Shaping a nanobody to an acyl carrier protein

An arginine on a surface loop marks this site on an actinomycete acyl carrier protein, with acidic residues and a hydrophobic patch nearby. All structures and binding effects here are predictions from scoring modelled interfaces, and none is measured.

Target: MIDEVERWILSAHPEIETLDPDVDLIEQRLIDSLRFVQFIVLLEKLCGSPIDVATLDIDSVRTLSAIQRTYFA

Starting nanobody: QVQLVQSGGGLVQAGGSLRLSCAASVRFSSILLMGWYRQAPGKQRELVADITRSGSIHYADSGKGRFTISRDNAKNTVYLQMNRLKPEDTAVYYCHALANYPSVEVAWGQGTQVTVSS

Predicted complex (target, then binder):
């Protein structure tokens, strides 16, 4: 599941082969304003549960490690 | 909800300069990423420049070396200084922000026309 998230992020970044699981996805512009909603929809699909953006802790989605811990543990 | 209010823009001769402004309704501590996209007729919206909460700045190649993004934390405002403008810079420029206040939200400004005549 986390490998699918990584592939999706990198689909817009063909110059990058893999991501350090602790890289900040927002600071590095790997996820930006255009892709953010699609990213949340992807996470909901893969984890099988809705994600309520009203209560979302943004730090839970800032790195691949945090995503794996929060949604795919 | 986060509101972004844009100002600036207009018609300018090639080689000229314009400064765009975008004021946010929330403090920059609540904004993770803020900056500018543009959309020319018949084209997709493309990044121009942005700045993160930490102050990290990124420029797209099209304006690199001619455009400067900056922010005024006291006014919750980002600026885009555009120098040596070309007709190819003609587009609607949209301010954007990825924010968390009180919820995670993507906000867009209303758009500002920039027209560069030859």
């Amino acid at each position: 599941m986390i490998d699918e998230v990584e592939r999706w992020i990198l689909s817009a970044h063909p110059e990058i082969e893999t991501l350090d699981p602790d890289v900040d996805l927002i600071e590095q512009r790997l996820i930006d304003s255009l892709r953010f909603v699609q990213f949340i929809v992807l996470l909901e699909k893969l984890c099988g549960s809705p994600i309520d953006v009203a209560t979302l802790d943004i730090d839970s989605v800032r790195t691949l490690s945090a995503i794996q811990r929060t949604y795919f543990a | 909800q986060v509101q972004l209010v844009q100002s600036g823009g207009g018609l300018v001769q090639a080689g000229g300069s314009l400064r765009l402004s975008c004021a946010a309704s929330v403090r920059f501590s609540s904004i993770l990423l803020m900056g500018w996209y543009r959309q020319a007729p018949g084209k997709q919206r493309e990044l121009v420049a942005d700045i993160t909460r930490s102050g990290s700045i990124h420029y797209a190649d099209s304006g690199k070396g001619r455009f400067t993004i900056s922010r005024d934390n006291a006014k919750n405002t980002v600026y885009l200084q555009m120098n040596r403008l070309k007709p190819e810079d003609t587009a609607v420029y949209y301010c954007h922000a990825l924010a968390n206040y009180p919820s995670v939200e993507v906000a867009w400004g209303q758009g500002t026309q920039v027209t560069v005549s030859s």

Numbering runs sequentially along each chain, without an antibody scheme. Each step edits the template, the best nanobody so far, which is replaced only when a variant beats it.

Binder Thr52, in CDR2, hydrogen-bonds to and rests against target Glu27. What does changing Thr52 to Ile mean for binding? Prediction: greatly reduced binding. No reliable pose emerges. Isoleucine keeps the branched shape but lacks the hydroxyl, so the glutamate probably needs a polar partner.

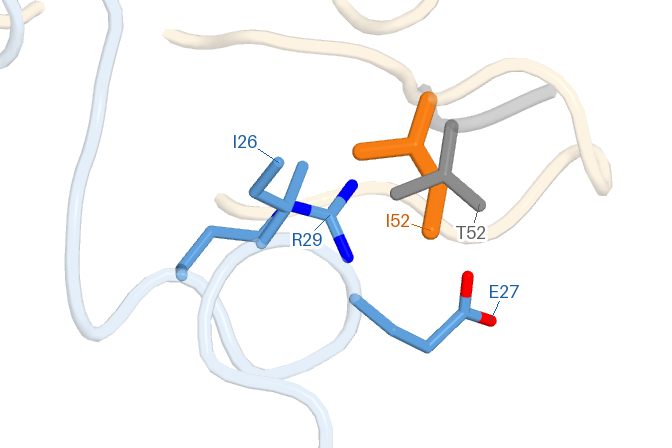
Thr52 to Ile near target Ile26, Glu27 and Arg29, with the old side chain gray, the new one orange and target residues blue. These views use one predicted model apiece and draw its polar contacts as dashes; a bond that most other predictions lack is treated as absent in the text.

How does Thr52 to Asn, at the same contact with target Glu27, stack up against the template? Prediction: roughly level. Asparagine hydrogen-bonds to the glutamate's side chain and backbone and also touches target Arg29. A small amide seems an adequate substitute for the hydroxyl, but threonine stays.

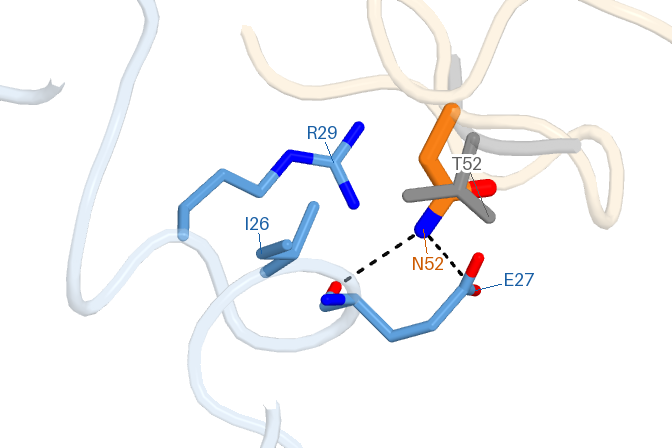
Thr52 to Asn near target Ile26, Glu27 and Arg29.

Binder His58, in CDR2, lies against target Arg29. Which way does affinity move with His58 to Lys? Prediction: upward, and Lys58 enters the template. Lysine lies against the same arginine, so the contacts leave the gain unexplained, particularly as both side chains are positive.

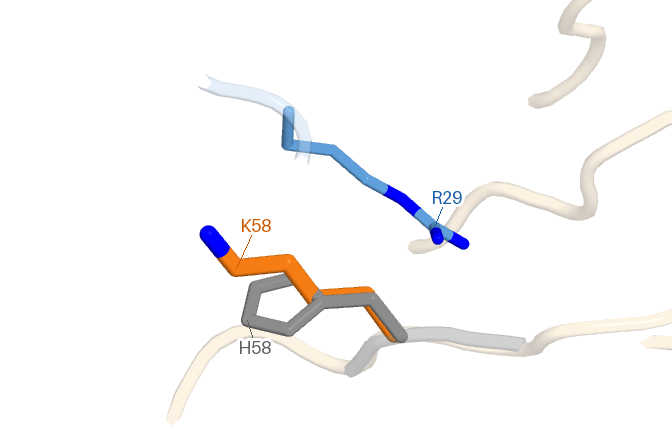
His58 to Lys beside target Arg29.

In CDR2, Ser56 hydrogen-bonds to the side chain and backbone of target Arg29, which Lys58 flanks. Do Ser56 to Trp and Lys58 to Phe together weaken or strengthen the association? Prediction: they weaken it severely. The model finds no convincing placement. Two large rings may crowd the arginine, though neither edit can be blamed alone.

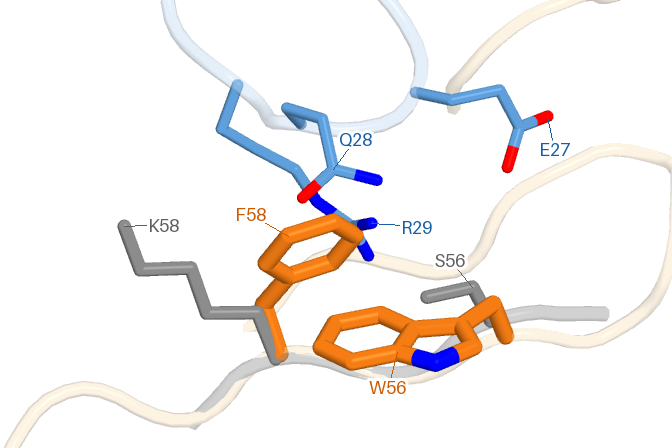
Ser56 to Trp and Lys58 to Phe, laid onto the template's pose near target Glu27, Gln28 and Arg29.

Binder Leu98, in CDR3, sits against target Ile26 and Phe36. What is the consequence of Leu98 to Phe? Prediction: greatly reduced binding. The ring keeps both neighbours, but binder Leu33 and Tyr37 lose target Asp32, and binder Asp50 loses its hydrogen bond to the target Arg29 backbone. The extra bulk probably shifts the nanobody off these contacts.

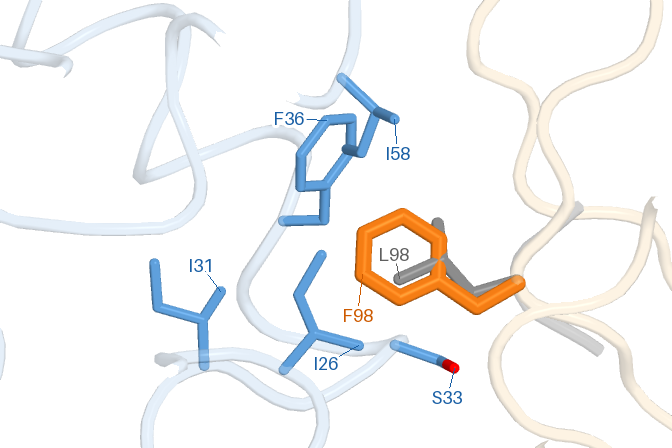
Leu98 to Phe among target Ile26, Ser33, Phe36 and Ile58.

Binder Ser56 bonds to target Arg29, while Val104 in CDR3 nestles against target Phe36, Leu56 and Ile58. How does Ser56 to Tyr with Val104 to Phe compare with the template? Prediction: roughly level, so neither is kept. Tyrosine retains only the bond to the arginine's backbone and leans on target Glu27. Phenylalanine adds packing and a backbone hydrogen bond with target Val53, while binder Leu98 loses target Ile26. Gains and losses may cancel.

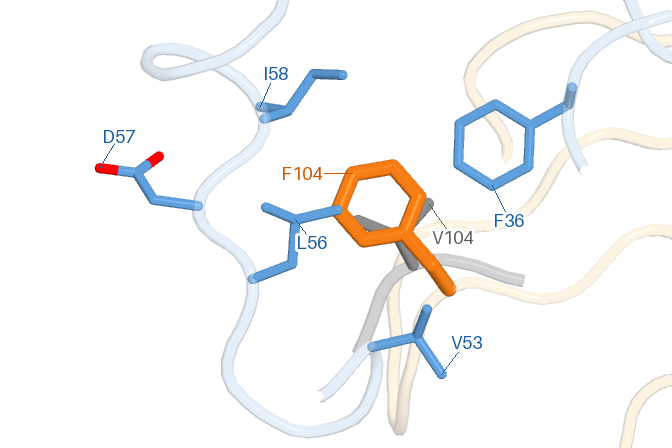
Val104 to Phe among target Phe36, Val53, Leu56 and Ile58.

In this template, Thr52 bonds to target Glu27 and also touches target Arg29. Where does affinity go with Thr52 to Arg? Prediction: steeply downward. No dependable pose is found. A salt bridge to the glutamate looks tempting, but arginine is probably too long here and brings positive charge close to the target's own.

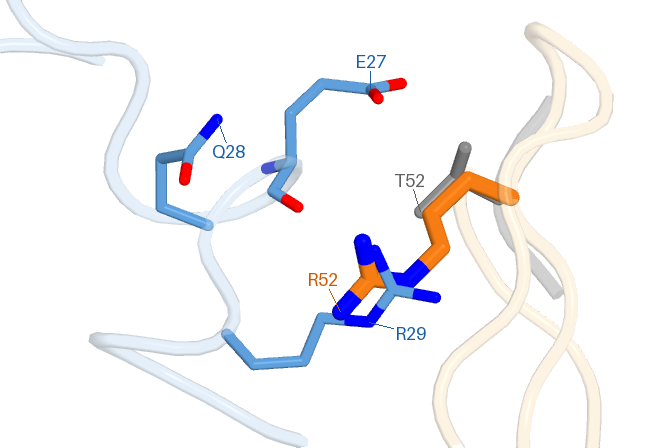
Thr52 to Arg, laid onto the template's pose near target Glu27, Gln28 and Arg29.

Binder Lys58 runs alongside target Arg29. Does Lys58 to Tyr weaken or strengthen the association? Prediction: it weakens it. Tyrosine still touches the arginine, so no lost contact accounts for this. Since histidine also trails lysine, a flexible chain may fit better than a ring.

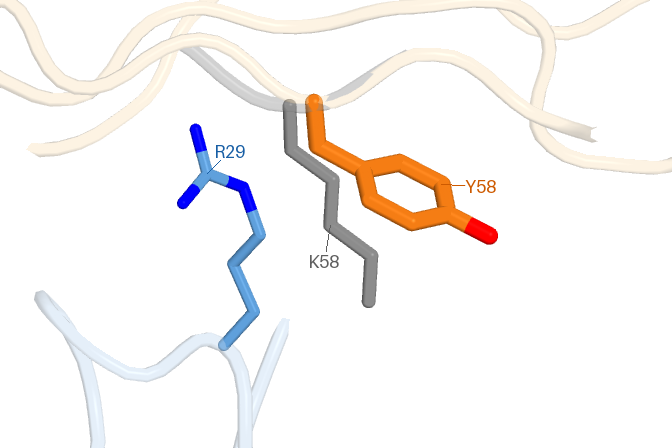
Lys58 to Tyr beside target Arg29.

In CDR3, Pro102 has no lasting contact and Ser103 rests on target Ala54. What follows from Pro102 to Gly with Ser103 to Gly? Prediction: enhanced binding, and both join the template. The glycines only graze the target loop around Ala54 and Thr55. However, binder Val104 gains a backbone hydrogen bond with target Val53 and binder Asn100 reaches target Ile58, although binder Leu32 loses target Ile26. The pair probably frees CDR3 to settle closer.

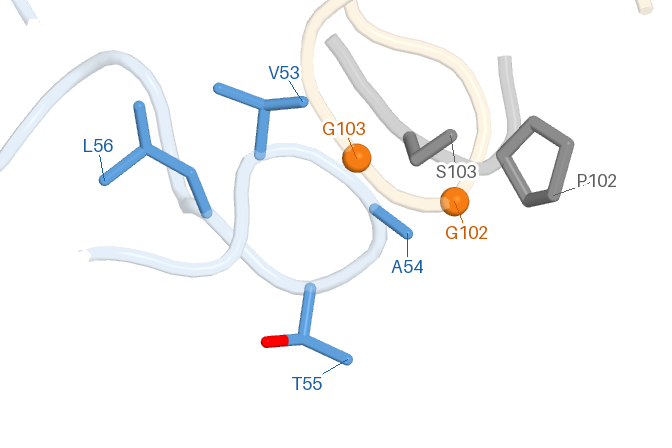
Pro102 to Gly and Ser103 to Gly beside target Val53, Ala54, Thr55 and Leu56.

In CDR3, His96 hydrogen-bonds to and presses on target Ser33, and Val104 occupies the hydrophobic patch. How does His96 to Asn with Val104 to Leu fare against the template? Prediction: behind it. Leucine preserves valine's contacts, while asparagine keeps the hydrogen bond without the packing. Binder Tyr37 also loses its bond to target Asp32, and binder Asp50 its bond to the target Arg29 backbone. Either edit could be disturbing the fit.

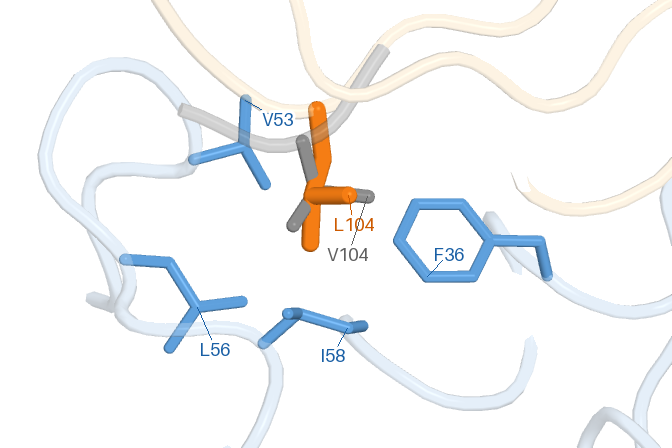
Val104 to Leu among target Phe36, Val53, Leu56 and Ile58.

Binder Thr52 still hydrogen-bonds to target Glu27. Which way does Thr52 to Asp move affinity? Prediction: downward. Aspartate forms a salt bridge with target Arg29 but sits close to the negative glutamate, and binder Ser54 and Ser56 lose hydrogen bonds to target Glu27 and Arg29 respectively. As the similarly sized asparagine is tolerated, charge is the likely trouble.

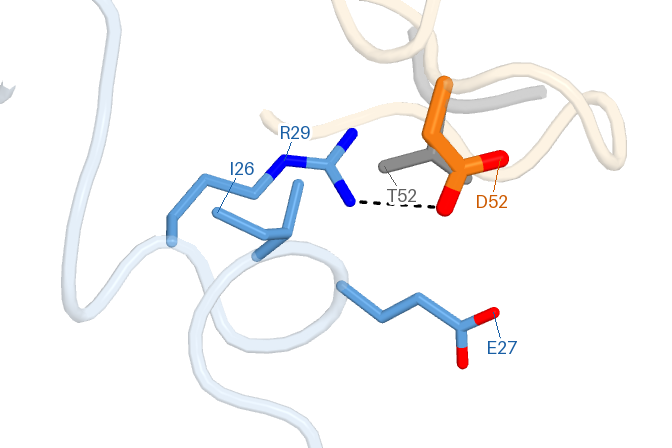
Thr52 to Asp near target Ile26, Glu27 and Arg29.

Binder Asp50, in CDR2, holds target Arg29 through a salt bridge and a backbone hydrogen bond. Does Asp50 to Leu weaken or strengthen the association? Prediction: it weakens it drastically. The nanobody has no trustworthy pose. Leucine is similar in shape but uncharged, which suggests that the carboxylate anchors the arginine.

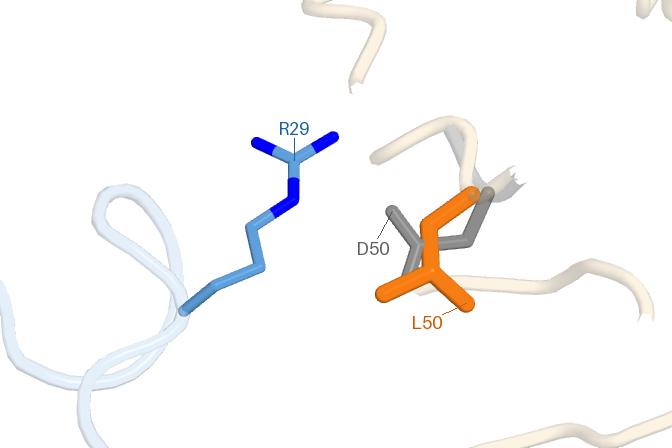
Asp50 to Leu, laid onto the template's pose beside target Arg29.

Binder Leu32, in CDR1, contacts target Ile58. What does Leu32 to His do to binding? Prediction: it enhances binding, and His32 is carried forward. Histidine keeps that contact and hydrogen-bonds to target Arg62. Binder Arg53 no longer lies near that like charge, Leu98 reaches target Ile58, and Asn100 bonds to the target Leu56 backbone. A polar ring seems to suit the boundary between hydrophobic and charged surface.

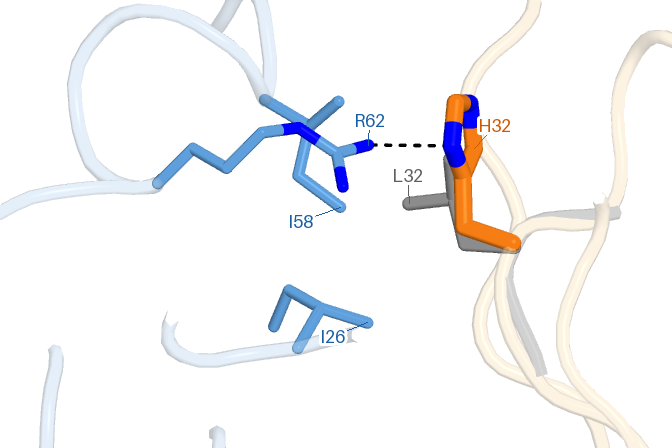
Leu32 to His near target Ile26, Ile58 and Arg62.

Binder Asp50 remains paired with target Arg29. How does Asp50 to Phe measure up to the template? Prediction: far behind it. No credible complex results. Aromatic rings can stack on arginine, but here that apparently cannot replace the salt bridge.

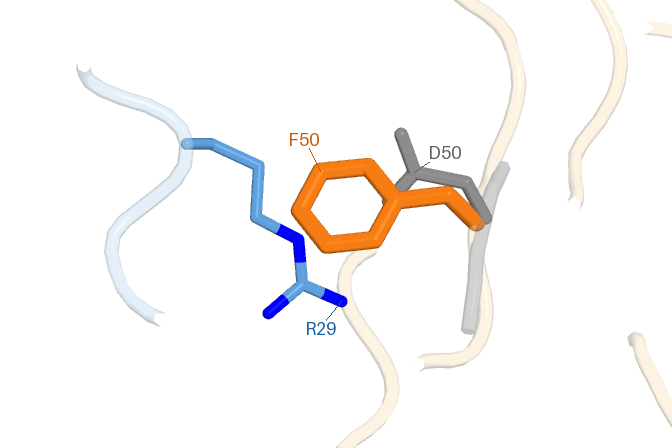
Asp50 to Phe, laid onto the template's pose beside target Arg29.

Binder Ser54, in CDR2, hydrogen-bonds to target Glu27. Where does Ser54 to Lys take affinity? Prediction: nowhere much, so serine stays. Lysine lies against the glutamate without forming a salt bridge. That packing may offset the lost hydrogen bond, or the bond may matter little.

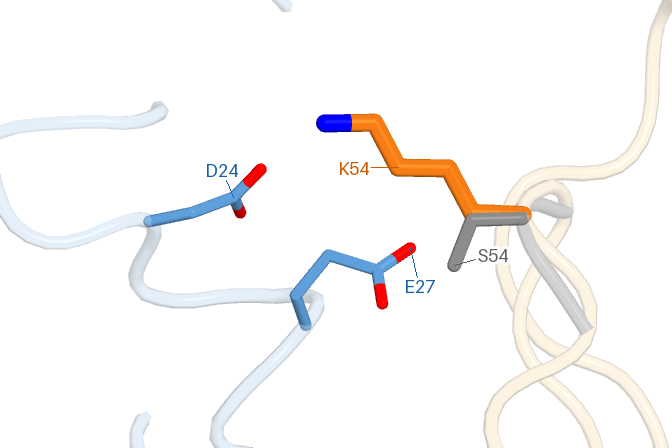
Ser54 to Lys near target Asp24 and Glu27.

Binder His32 touches target Ile58 and bonds to target Arg62, while binder His96 bonds to target Ser33. Do His32 to Tyr and His96 to Leu weaken or strengthen the association? Prediction: they weaken it. Tyrosine packs against both its neighbours, and leucine against target Ser33 and Leu34, but both hydrogen bonds vanish. So do those from binder Tyr37 to target Asp32 and binder Asp50 to the target Arg29 backbone. New backbone bonds to target Glu27 seemingly cannot compensate, and each edit's share is unknown.

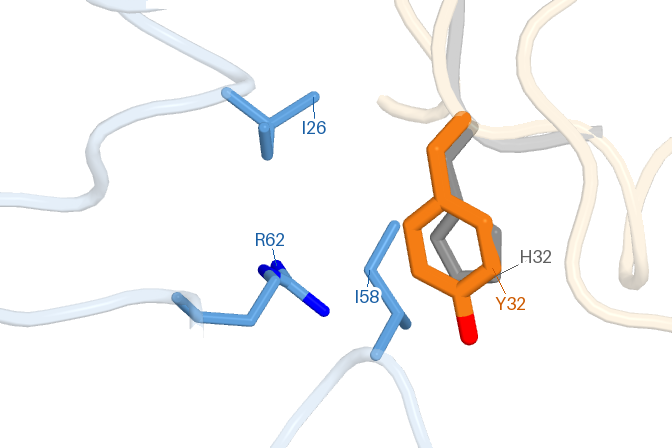
His32 to Tyr near target Ile26, Ile58 and Arg62.

Ser30 in CDR1 makes no persistent contact, and Ile57 in CDR2 only brushes target Arg29. What is the effect of Ser30 to Asp with Ile57 to Thr? Prediction: essentially unaltered binding, and the template stands. The new residues are just as peripheral, which probably explains the indifference.

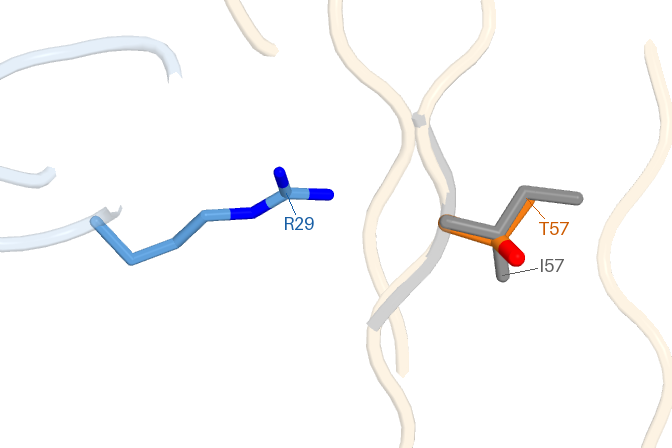
Ile57 to Thr near target Arg29.

The best design carries Leu32 to His, His58 to Lys, Pro102 to Gly and Ser103 to Gly. It has a confidently modelled interface and is predicted to bind far better than the starting nanobody.

Final nanobody: QVQLVQSGGGLVQAGGSLRLSCAASVRFSSIHLMGWYRQAPGKQRELVADITRSGSIKYADSGKGRFTISRDNAKNTVYLQMNRLKPEDTAVYYCHALANYGGVEVAWGQGTQVTVSS

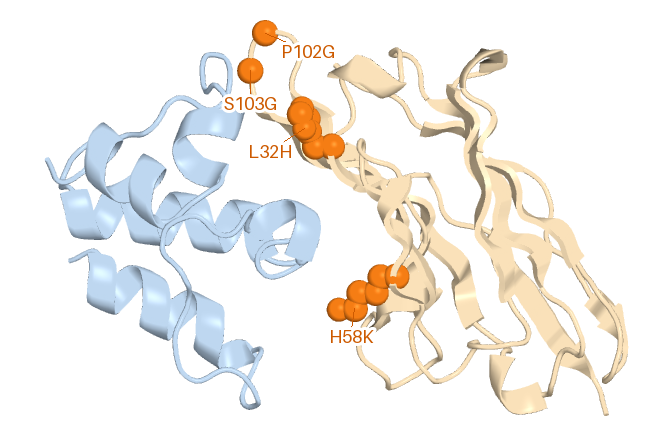
The final complex, with the target pale blue, the binder pale orange and side chains that differ from the start as orange spheres.

The predictions favor a precise polar fit around target Glu27 and Arg29: aspartate at binder position 50, a small neutral hydrogen-bonding residue at 52, and lysine rather than a ring at 58. They also favor keeping binder His96 on target Ser33 and framework Tyr37 on target Asp32, though neither is tested alone.

On the hydrophobic patch of target Ile26, Phe36, Leu56 and Ile58, they favor binder Leu98 and Val104, with glycines at 102 and 103 for flexibility and His32 reaching target Arg62. They argue against hydrophobic replacements at binder 50, isoleucine or charged residues at 52, phenylalanine at 98, and large rings at 56 and 58 together.